Client: How can a small protein satisfy exposed backbone hydrogen-bonding groups while covering the greasy side chains between them? That is the problem at this site on an NAD(P)-binding domain-containing protein from Actinomycetes.

The target is: MSTLAIFGATGKTGRRVLDRVLAAKYDVRVLVRDPEKLPRATRVQPSLTIVHGDVLNSADVDRTVRDSRVVLALFGQVKGSTKTLQADGTDNLVAAMSQHGVRRIVTLAGGGLRADGRDDLADFILTQIDDRTFIHQMPFVSN

The starting 64-residue minibinder is: MENFAAVPVFDLTEENVENIKKAIKLLKQGKTYEELKKLAEKAAKEYGVPIKPVYIKGNEVEVR

Consultant: The binder pairs its strands with the target's and rests helices alongside. All structures and effects here come from computation, not from experiment.

Client: Does swapping F to Y at position 4, A to L at 6 and K to R at 52 loosen the binder's hold?

Consultant: No, the predicted hold becomes firmer, and this mutant becomes the baseline. On the binder's first strand, Y4 trades packing against target G110 for G111 and G112, while L6 reaches target F140 and adds a backbone bond to G110. On the third strand, R52 adds a hydrogen bond to target Q137. Any of these swaps could be responsible.

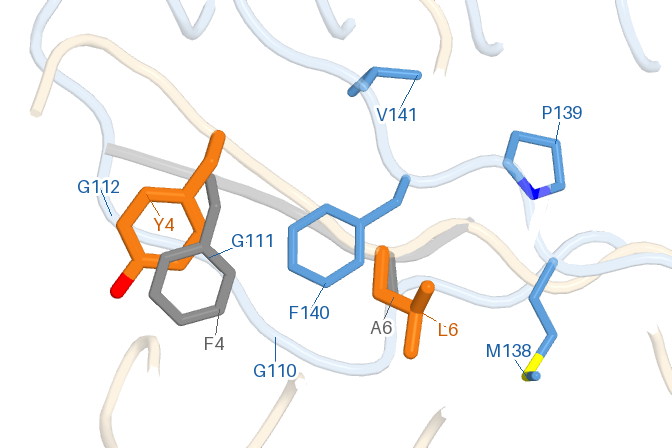
A to L at 6 and F to Y at 4 near target G110, G112 and F140, with old side chains gray, new ones orange and target residues blue. Throughout, dashed lines are the polar contacts of just the one model drawn; the text goes by what most predictions agree on, which may be fewer bonds.

Client: Predict the consequence of K to F at position 25 and A to H at 40.

Consultant: Probably far weaker engagement. On the first helix, F25 forfeits lysine's salt bridge to target D91 and its contact with T90. On the second, H40 still touches target M138. Lost charge pairing or added bulk may be the cost.

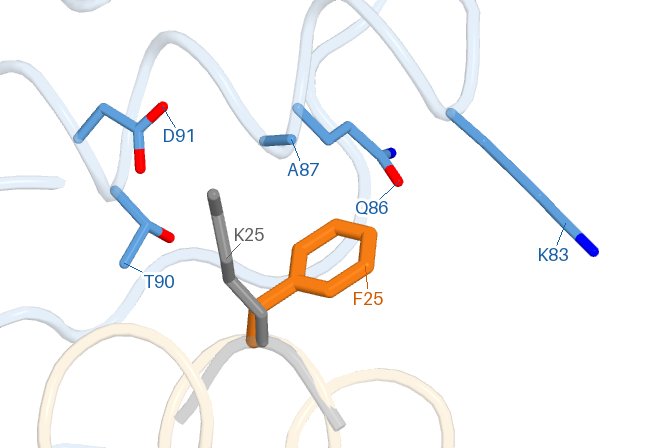
K to F at 25, near target A87, T90 and D91.

Client: How would binding shift with Y to L at position 4, A to I at 5 and K to R at 25?

Consultant: It would likely weaken. L4 loses target G111 and G112, including the backbone bond. That may outweigh I5's new contacts with target L108, G112 and L113, given that R25 preserves the salt bridge.

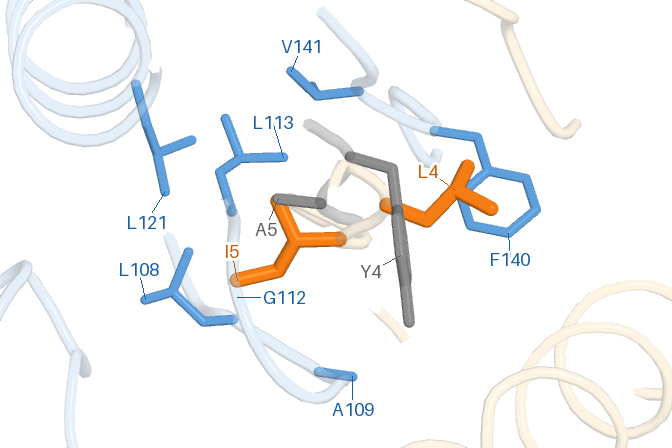
A to I at 5 and Y to L at 4, near target G112, L113 and F140.

Client: What happens to affinity with Y to I at position 4, V to T at 7 and F to V at 10?

Consultant: Predicted affinity falls sharply. I4 also lets go of the target's glycines, the more polar T7 leaves target F124, and the smaller V10 stops covering target I105 and H136. Positions 7 and 10 keep their backbone bonds, suggesting that pairing needs side-chain support.

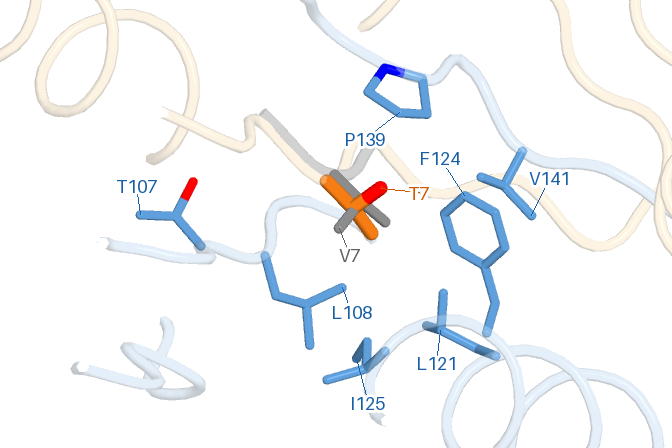
V to T at 7, near target F124 and P139.

Client: Do Y to S at position 4, D to L at 11 and L to T at 12 leave affinity intact?

Consultant: No, computed affinity drops. S4 retains only target F140. L11 still lies against target R104 but has no charge for a salt bridge, and T12, in a loop, gives up nonpolar contact with target M97 while adding hydrogen bonding to R103.

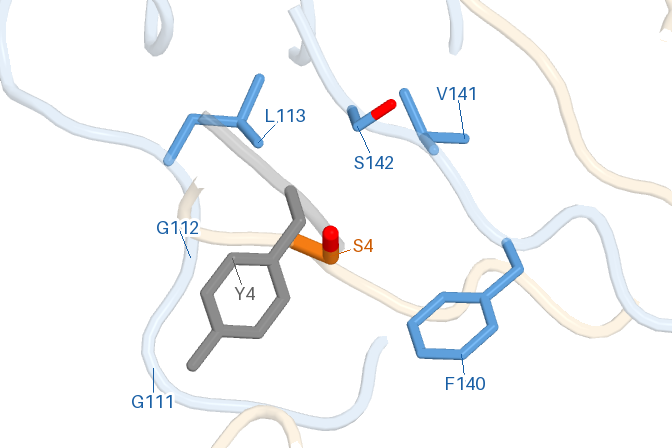
Y to S at 4, near target G111, G112 and F140.

Client: Summarise the consequence of L to S at position 6 and F to E at 10.

Consultant: Greatly reduced binding is predicted. S6 keeps its backbone bonds but cannot reach target M138 and F140. E10 hydrogen-bonds to target H136 but no longer packs against I105. Polar groups seem poor replacements for this hydrophobic cover.

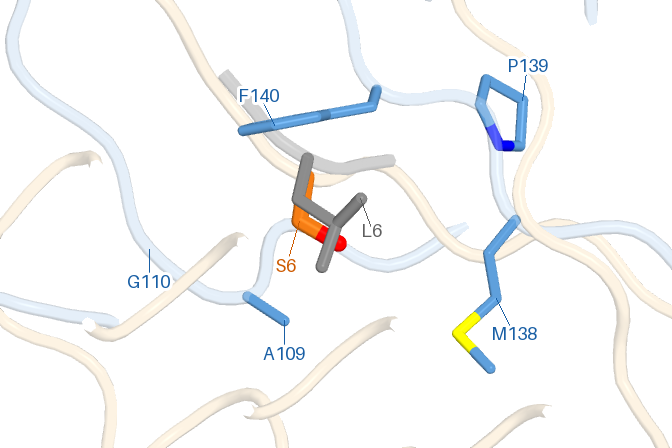
L to S at 6, near target A109, M138 and F140.

Client: Does swapping F to H at position 10 and A to L at 44 reduce the hold?

Consultant: Yes, the modelled hold is reduced. H10, on the second strand, stays against target H136 but loses packing with I105, which presumably prefers a greasier ring. A44 only grazes target M138 and L44 finds no lasting partner, so contacts say little about that swap.

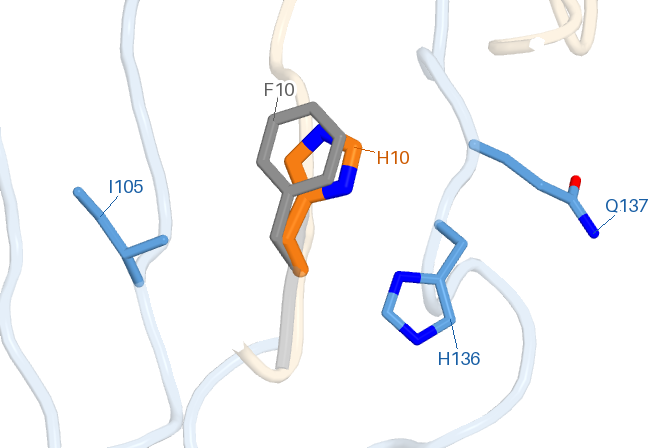
F to H at 10, near target I105 and H136.

Client: What do you predict for Y to H at position 4 and I to T at 24?

Consultant: Probably weaker engagement. H4 preserves the glycine contacts, but its smaller ring misses target F140. On the first helix, T24 keeps target T90 and loses T107. Either loss of packing could matter.

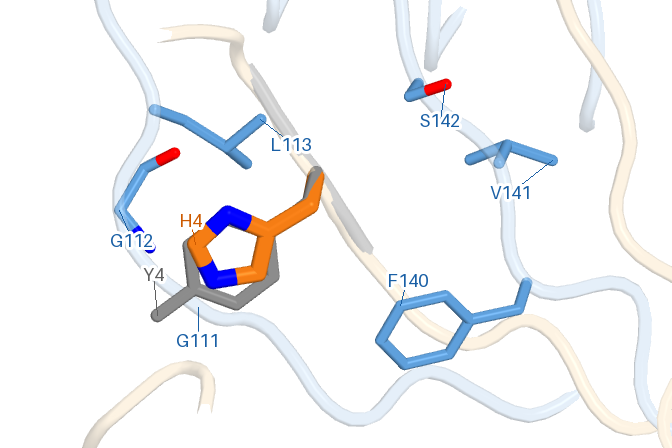
Y to H at 4, near target G111, G112 and F140.

Client: How would binding shift with L to F at position 6 and V to A at 9?

Consultant: It would likely weaken. F6 touches the same residues as leucine but loses the backbone bond to target G110. On the second strand, A9 withdraws from target Q128, F134 and I135 and loses its backbone bond to Q137, plausibly leaving a hollow.

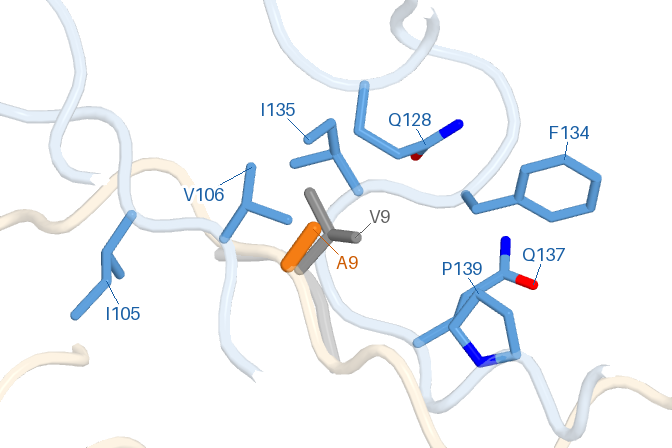
V to A at 9, near target V106, Q128 and F134.

Client: What happens to affinity with V to I at position 9 and R to V at 52?

Consultant: Predicted affinity rises, making this mutant the new baseline. I9 keeps valine's partners and, being a carbon larger, also reaches target P139. V52 loses arginine's hydrogen bond to target Q137 but retains its packing and backbone pairing. Fuller packing at 9 and valine's liking for strands may both help.

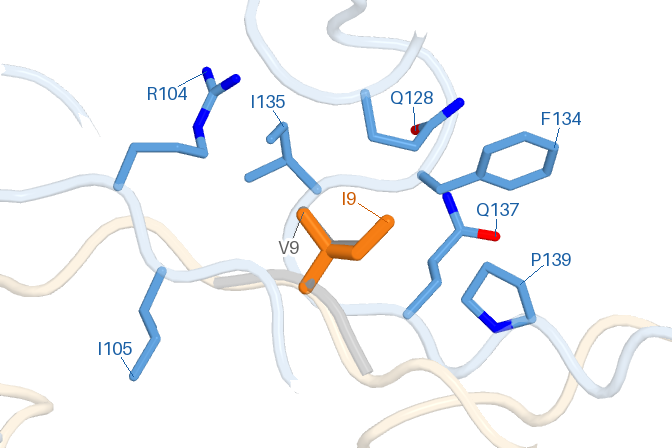
V to I at 9, near target F134, I135 and P139.

Client: Do V to E at position 7 and K to M at 57 leave affinity intact?

Consultant: No, expected affinity drops steeply, and the complex cannot be modelled reliably, so the new contacts are unknown. In the baseline, V7 rests on target F124, whereas K57 merely brushes target D120. Burying a charge at 7 is a possible cause.

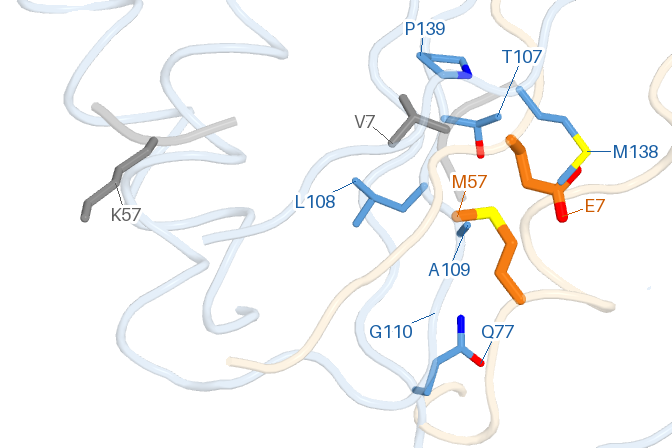
V to E at 7 and K to M at 57, with target T107, L108 and P139.

Client: Summarise the effect of L to G at position 6 and V to I at 54.

Consultant: Much reduced binding is expected. G6 loses all of leucine's packing and the backbone bond to target G110, and may make the strand floppier. On the third strand, I54 exchanges target V141 for F124, with an effect that cannot be separated from glycine's.

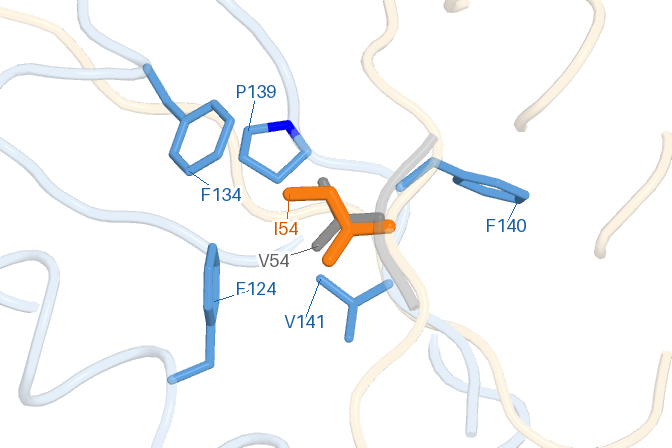
V to I at 54, near target F124, F134 and V141.

Client: Does swapping L to V at position 6 and V to N at 54 reduce the hold?

Consultant: Yes, the predicted hold is greatly reduced. V6 keeps its packing partners but loses the bond to target G110. N54 gains a hydrogen bond to target Q137, yet loses P139, V141 and backbone pairing with S142. An amide probably suits that nonpolar patch badly.

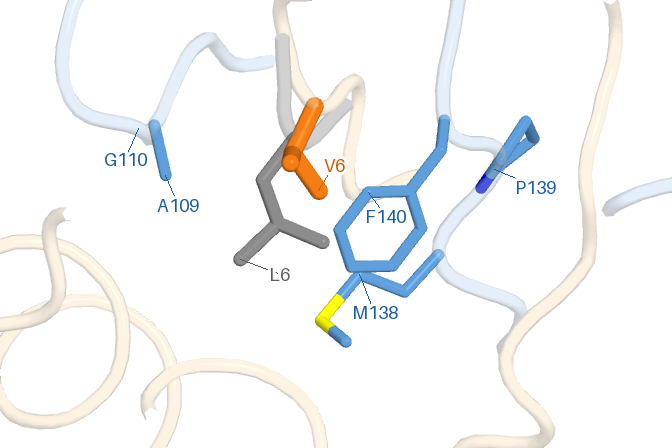
L to V at 6, near target G110, M138 and F140.

Client: Predict the consequence of N to E at position 3, L to I at 12 and I to S at 51.

Consultant: Probably weaker engagement. In the opening loop, E3 gains a salt bridge to target R114 but loses hydrogen bonds to its backbone and to N143. I12 shifts toward target V94 and I105, and S51 trades target F140 for M138. The new charge pair apparently fails to repay the losses.

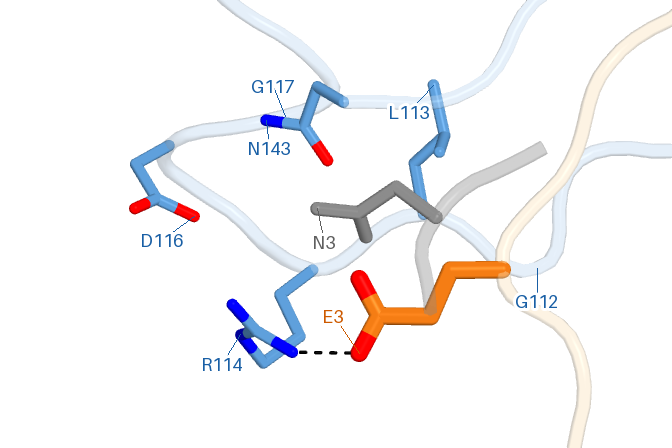
N to E at 3, near target L113, R114 and N143.

Client: How would binding shift with E to Q at position 2 and K to R at 25?

Consultant: It would probably not shift, and the baseline stays. Q2 loses glutamate's hydrogen bond to target S142, while R25 keeps the salt bridge to target D91. Either positive side chain seems to serve at 25.

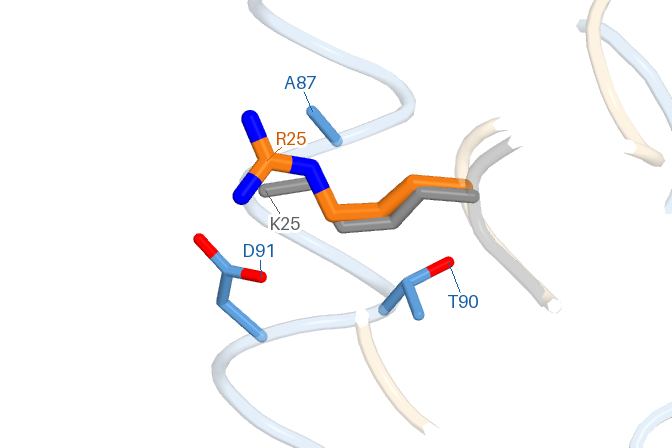
K to R at 25, near target A87, T90 and D91.

Client: What happens to affinity with M to L at position 1, Y to S at 4 and V to M at 52?

Consultant: Computed affinity falls. L1 loses a backbone hydrogen bond to target R114, and S4 again abandons target G111 and G112. M52 keeps valine's contacts, so the other swaps are the likelier causes.

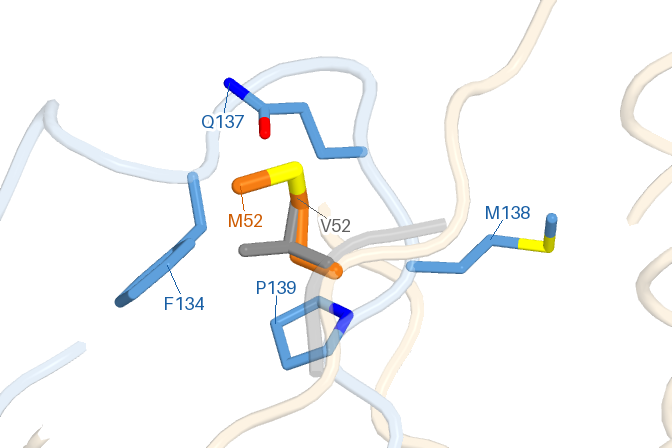
V to M at 52, near target F134, Q137 and M138.

Client: Which design comes out best overall?

Consultant: The one carrying Y4, L6, I9 and V52, which is predicted to bind far better than the start, with a confidently modelled interface.

Its sequence is: MENYALVPIFDLTEENVENIKKAIKLLKQGKTYEELKKLAEKAAKEYGVPIVPVYIKGNEVEVR

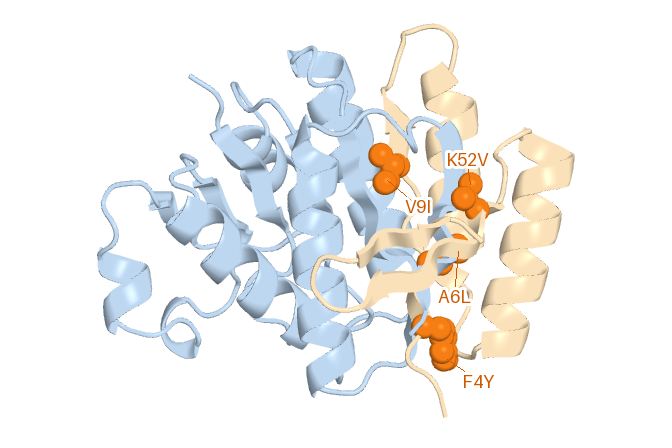
The whole final complex, with the target pale blue, the binder pale orange and side chains that differ from the start as orange spheres.

Client: What does this target want from a binder?

Consultant: The predictions favor paired strands backed by fitted hydrophobic side chains, though every mutant combines swaps, so individual preferences are inferred. On the binder, they favor a large aromatic at 4 spanning the target's glycines and F140, leucine at 6 over target M138 and F140, isoleucine at 9, phenylalanine at 10, and valine at 7, 52 and 54. Around that core, they favor keeping N3's hydrogen bonds, an acid at 11 facing target R104, and a positive charge at 25 facing target D91. They disfavor shrinking the core side chains or making them polar or charged, even when that offers a new hydrogen bond.